# Swapping side chains on a nanobody against a Chloroflexota protein

A loop glutamate, flanked by hydrophobic side chains, marks this site on the pyridoxamine 5'-phosphate oxidase N-terminal domain-containing protein of a Chloroflexota bacterium. Every structure and change in binding described here is computed, not measured.

Target: MTPEERESFLREHRLAVVGVERKHAPPQLSPVYYVMDGDDLLISTTATRAKAKVIRHDARVSVCVLGEQEPFPYLTVYGRGRIEVDGAVDVMMRIGEAMTGNPLPESMRPAIEERAKAEQRVVLRVTPESFFP

Starting nanobody: QVQLQESGGGLVQSGGSLRLSCAASRNDPIFLIMGWYRQAPGNQRELVASIALTGLISYVDSVKGRFTISRDIAENTVYLQMNSLNPEDTAVYYCKGLAIDGPAMIFYWGKGTQVTVSS

Folding the sequences together gives this model.
Amino acid sequence: MTPEERESFLREHRLAVVGVERKHAPPQLSPVYYVMDGDDLLISTTATRAKAKVIRHDARVSVCVLGEQEPFPYLTVYGRGRIEVDGAVDVMMRIGEAMTGNPLPESMRPAIEERAKAEQRVVLRVTPESFFP
Amino acid sequence: QVQLQESGGGLVQSGGSLRLSCAASRNDPIFLIMGWYRQAPGNQRELVASIALTGLISYVDSVKGRFTISRDIAENTVYLQMNSLNPEDTAVYYCKGLAIDGPAMIFYWGKGTQVTVSS
Repeated sequence: MTPEERESFLREHRLAVVGVERKHAPPQLSPVYYVMDGDDLLISTTATRAKAKVIRHDARVSVCVLGEQEPFPYLTVYGRGRIEVDGAVDVMMRIGEAMTGNPLPESMRPAIEERAKAEQRVVLRVTPESFFP
Repeated sequence: QVQLQESGGGLVQSGGSLRLSCAASRNDPIFLIMGWYRQAPGNQRELVASIALTGLISYVDSVKGRFTISRDIAENTVYLQMNSLNPEDTAVYYCKGLAIDGPAMIFYWGKGTQVTVSS
């Protein structure tokens, strides 16, 4: 896969599986939706304080981006994650646009802000370092 | 392990309708994609319809407008409403899912259910 094909794949998809390292167990896998910010992947997550603690101890993350149609192609992004406490509302709105194909109305922002607060949403930013394939 | 169980197959006259269901034996796996495949005698198994966790739906051209896939995410169940059936739809219909099951991502297949459309 060329760098251009990788970039196109990342922009065309939105469903992924994030793997984070655990000291004494196999990696934790969770399904996520993401959007791109330059070269970085942004994920709005309801991740518990446990996920944030895992990333602070070991910032390595894997993001397996999935094609949603047969034959279900994939691209695994290996990189480093960090938790950003701001920006979750904007990421949630951008994910909504990716899911529906249309920008969400700004009139929905107050409801999304309330949801983000209630769920303690944060942004997981993943900076890519390598890819497979 | 997870078992996928199809139901709702049978014999129906041309022009008729059937509704297939496929349920997972456990609700704790997260199914990223569920779908229906079919295999007629002498042919390879082919995709009929798929539905992703995002809600993205795909159909093979021969069933567009006649078949509708849907799912109940909480019950790990996928459905196929088949309308305007014709004899060319006669096949064994298989449920397939791609799931996160603990630390693994696994494809699961059902055992199949026979659909027979008489002229």

Numbering runs sequentially along each chain, not by an antibody scheme. Each variant is built from and compared with the current lead, initially the starting nanobody.

## Thr54→Ser

In CDR2, binder Thr54 touches target Tyr33, Glu68 and Met99 and hydrogen-bonds to Glu68. Is predicted binding gained or reduced with Thr54→Ser?

Result: Gained, and the swap is kept. Serine retains the hydrogen bond and the Tyr33 contact. Losing the methyl group may let the hydroxyl settle more comfortably.

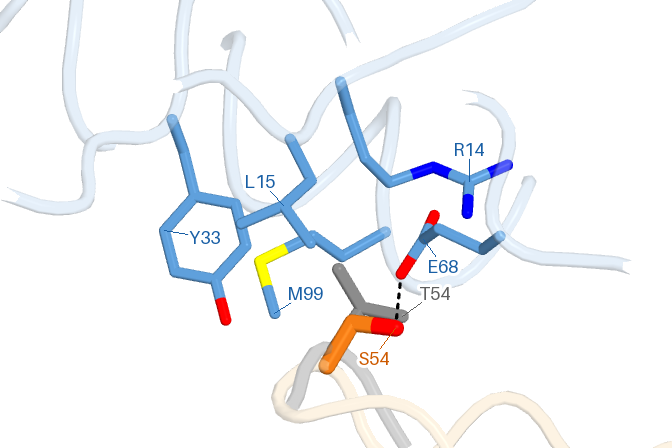
Thr54→Ser, old side chain gray and new orange, with target residues including Tyr33, Glu68 and Met99 in blue. The close-ups each come from a single predicted structure, whose polar contacts are dashed; the description keeps to bonds found in a majority of the models.

## Ile33→Val

In CDR1, binder Ile33 rests against target Leu66 and Phe72. After Ile33→Val, how well is this nanobody expected to bind?

Result: Probably much less well than before. No reliable pose emerges, and isoleucine stays. Valine, one carbon smaller, may leave this hydrophobic patch underfilled.

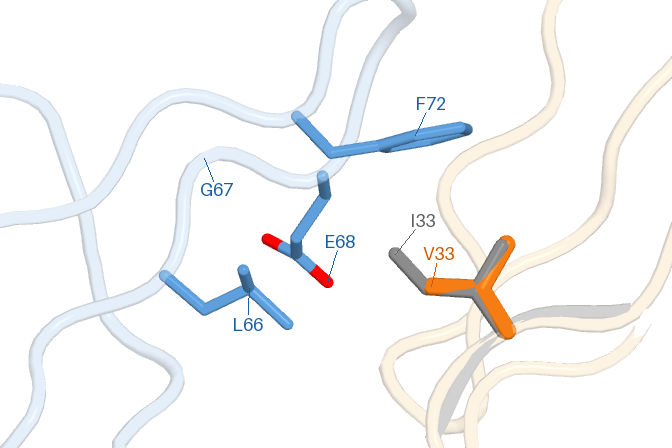
Ile33→Val overlaid on the earlier pose, near target Leu66, Glu68 and Phe72.

## Ser50→Ile and Pro103→Ser

Binder Ser50 in CDR2 grazes target Glu68 and Phe72, while Pro103 in CDR3 lies against target Pro26. Is the nanobody predicted to bind better with Ser50→Ile and Pro103→Ser?

Result: No, far worse. Its placement becomes uncertain, and both swaps are dropped. Crowding at position 50 or loss of proline's rigid ring could be responsible; this variant cannot separate them.

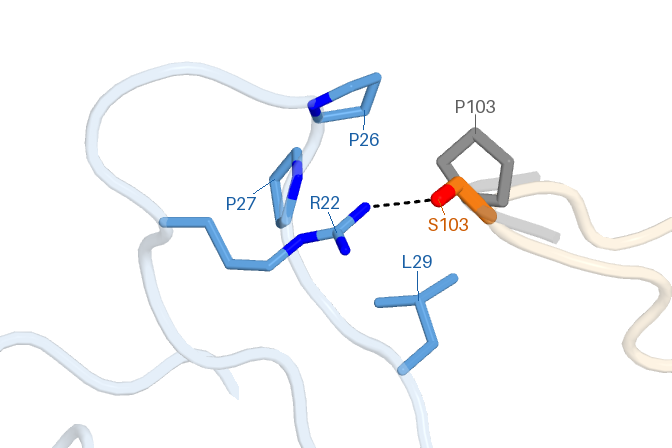
Pro103→Ser beside target Pro26, Pro27 and Leu29.

## Leu32→Tyr

Binder Leu32 in CDR1 contacts target Val17 and Leu66, both on strands. Does Leu32→Tyr favour modelled binding or disfavour it?

Result: Strongly disfavours it, leaving no dependable pose. Tyrosine may be too long and polar for this greasy surface. Leucine remains.

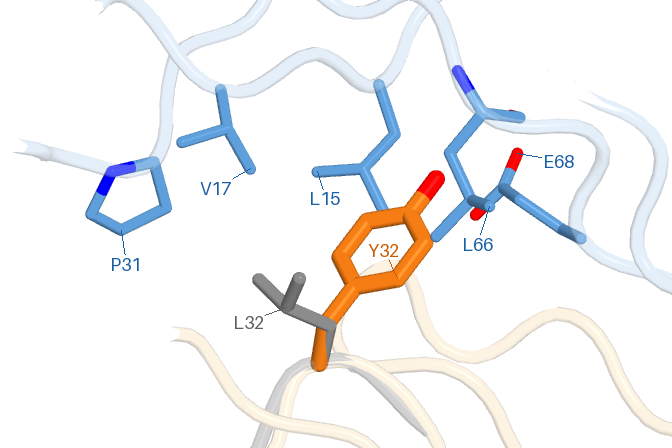
Leu32→Tyr overlaid on the earlier pose, near target Leu15, Val17 and Leu66.

## Ile30→Trp

Binder Ile30 in CDR1 leans on target Pro31. What does Ile30→Trp do to predicted binding?

Result: Impairs it severely, and no clear arrangement is found. Although tryptophan can stack on proline, its bulk probably does not fit here. The swap is discarded.

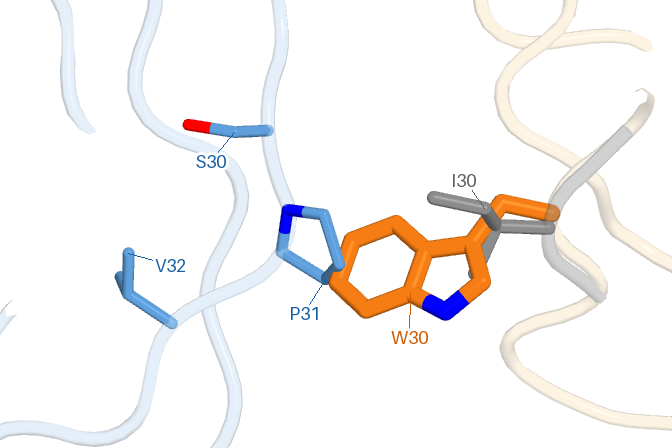
Ile30→Trp overlaid on the earlier pose, near target Ser30, Pro31 and Val32.

## Ser50→Phe

Binder Ser50 sits just within reach of target Glu68 and Phe72. Does the Ser50→Phe variant represent an improvement in computed binding?

Result: No, a large regression, with no settled pose. Serine stays. Both variants that enlarge it fare badly, suggesting that there is little room despite its light contacts.

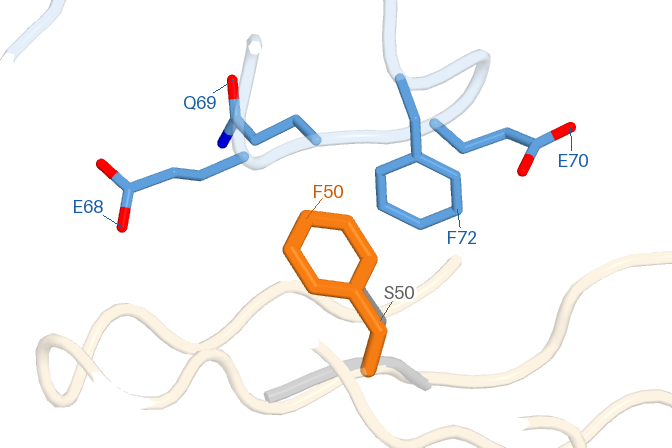
Ser50→Phe overlaid on the earlier pose, near target Glu68, Glu70 and Phe72.

## Leu98→Gly

Binder Leu98 in CDR3 meets target Leu66. Is predicted binding gained or reduced with Leu98→Gly?

Result: Greatly reduced, and the complex is no longer well defined. Glycine removes the hydrophobic side chain and may also loosen the loop. The current lead stands.

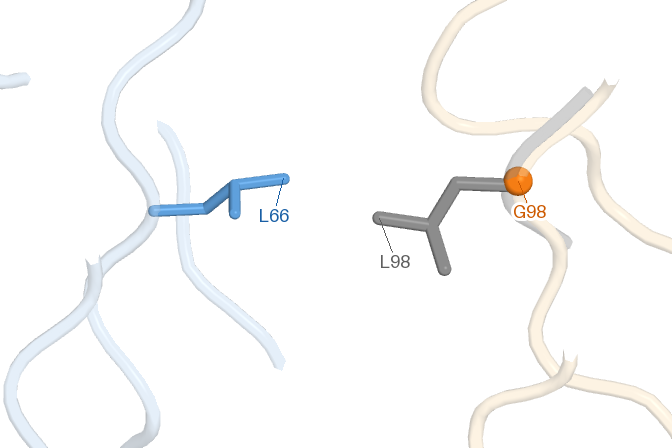
Leu98→Gly overlaid on the earlier pose, beside target Leu66.

## Ala104→Ser

Binder Ala104 in CDR3 only brushes target Leu29. After Ala104→Ser, how well is the nanobody expected to bind?

Result: Probably better than before, making this the current lead. Serine brushes Leu29 just as lightly, so the contacts do not explain the gain.

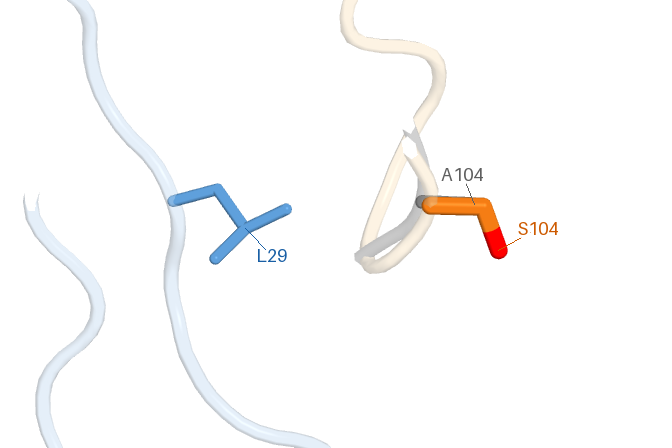
Ala104→Ser beside target Leu29.

## Ser58→Leu

Binder Ser58 in CDR2 hydrogen-bonds to target Gln69. Is the nanobody predicted to bind better with Ser58→Leu?

Result: No, far worse, without a trustworthy pose. Leucine cannot form that bond and may crowd the target's polar loop. Serine is retained.

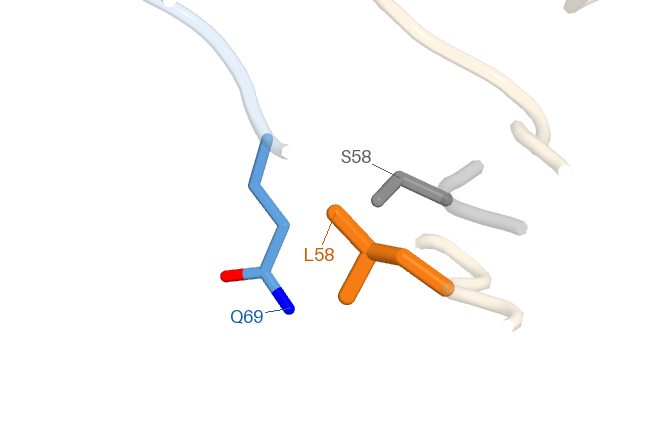
Ser58→Leu beside target Gln69.

## Leu56→Phe

Binder Leu56 in CDR2 lies along target Glu68 and Gln69. Does Leu56→Phe favour modelled binding or disfavour it?

Result: Favours it, and the swap carries forward. Phenylalanine touches the same two residues, and its flat ring may cover their methylene groups more fully.

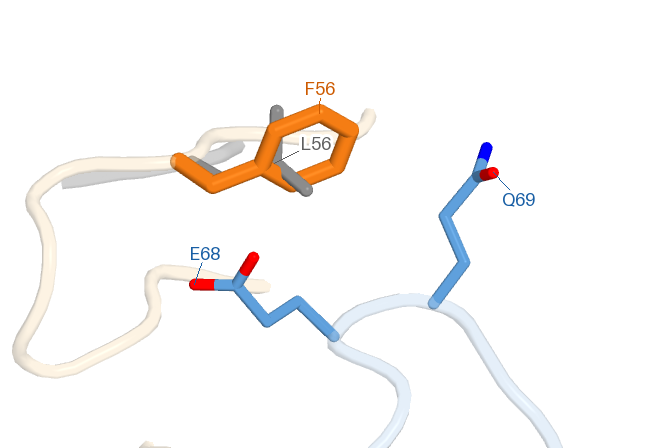
Leu56→Phe beside target Glu68 and Gln69.

## Gly102→Met

Binder Gly102 in CDR3 makes glancing contact with target Leu29. What does Gly102→Met do to predicted binding?

Result: Impairs it badly, leaving the pose unresolved. A side chain here may collide with the target or distort the loop's turn. Glycine stays.

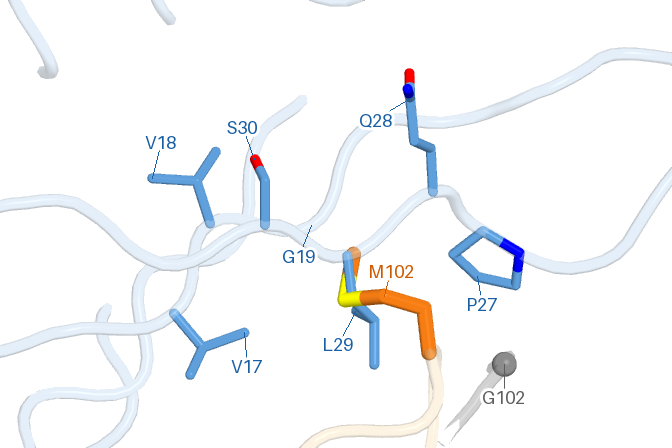
Gly102→Met overlaid on the earlier pose, near target Val17, Pro27 and Leu29.

## Phe56→Asp

Binder Phe56 now covers target Glu68 and Gln69. Does the Phe56→Asp variant represent an improvement in computed binding?

Result: No, a steep regression, with no convincing placement. Aspartate lacks the nonpolar surface of leucine or phenylalanine, and its charge probably repels Glu68. Phenylalanine remains.

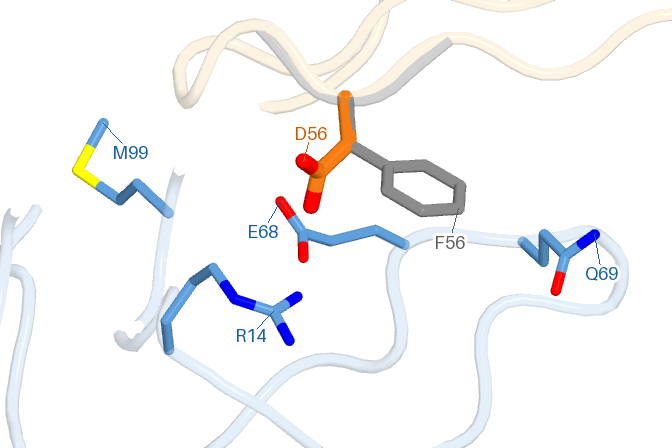
Phe56→Asp overlaid on the earlier pose, near target Arg14, Glu68 and Gln69.

## Gly102→Ile

Binder Gly102 still skims target Leu29. Is predicted binding gained or reduced with Gly102→Ile?

Result: Sharply reduced; the pose is uncertain and the swap is dropped. Branched isoleucine and flexible methionine both fare badly, suggesting a need for glycine's small size or backbone freedom.

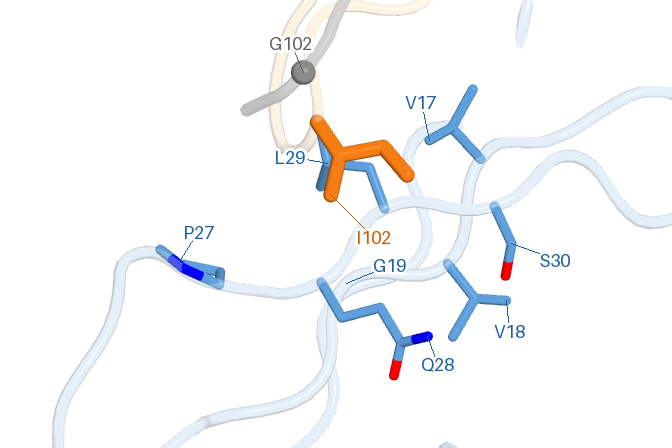
Gly102→Ile overlaid on the earlier pose, near target Val17, Pro27 and Leu29.

## Ala52→Ser and Met105→Ile

Binder Ala52 in CDR2 touches target Glu68, and Met105 in CDR3 touches target Val17. After Ala52→Ser and Met105→Ile, how well is the nanobody expected to bind?

Result: Probably better than before, and both join the current lead. Ser52 keeps its contact with Glu68 and adds a hydrogen bond, while Ile105 still meets Val17. The extra bond or the stiffer hydrophobic side chain could help, but neither is tested alone.

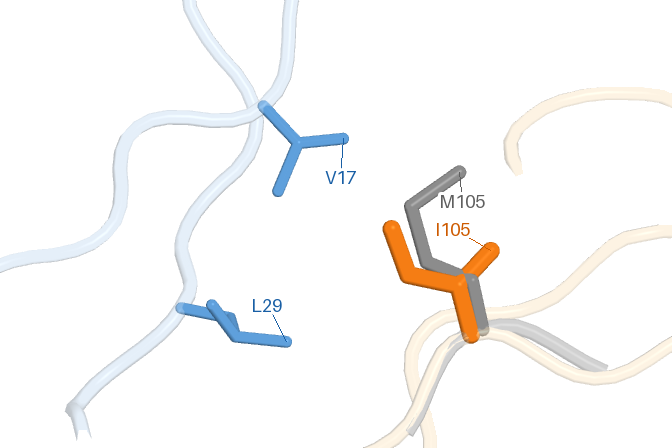
Met105→Ile beside target Val17 and Leu29.

## Phe107→Trp

Binder Phe107 in CDR3 has no consistent contact with the target. Is the nanobody predicted to bind better with Phe107→Trp?

Result: Yes, better, and the swap is kept. Tryptophan rests against target Phe72, its larger ring system apparently spanning a gap that phenylalanine leaves open.

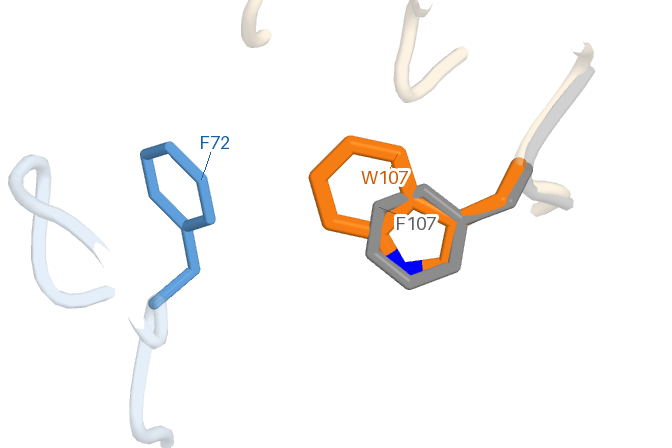
Phe107→Trp beside target Phe72.

## The overall best design

The best design combines Thr54→Ser, Ala104→Ser, Leu56→Phe, Ala52→Ser, Met105→Ile and Phe107→Trp. It is predicted to bind far better than the start, with a confidently modelled interface.

Final nanobody: QVQLQESGGGLVQSGGSLRLSCAASRNDPIFLIMGWYRQAPGNQRELVASISLSGFISYVDSVKGRFTISRDIAENTVYLQMNSLNPEDTAVYYCKGLAIDGPSIIWYWGKGTQVTVSS

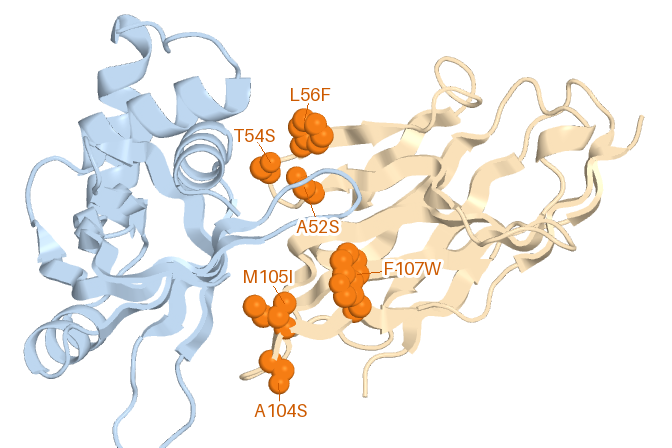
The final complex, target pale blue and binder pale orange, with side chains that differ from the start as orange spheres.

## What does this target want from a binder?

Over the target's strands, the predictions favour medium-sized aliphatic side chains. Binder Ile30, Leu32, Ile33, Leu53, Leu98, Ile100 and Ile105 together cover target Leu15, Val17, Leu29, Pro31 and Leu66.

Along the target's acidic loop, they favour hydrogen-bond donors and aromatic rings. Binder Ser52 and Ser54 offer small hydroxyl groups to target Glu68, and framework Tyr37 bonds to target Glu70. Binder Phe56 covers target Glu68 and Gln69, while Trp107 reaches target Phe72.

They disfavour trimming binder Ile33 or Leu98, placing large rings at positions 30 or 32, adding bulk at Ser50 or Gly102, trading Ser58's hydroxyl for a larger hydrophobic group, and putting a negative charge at position 56.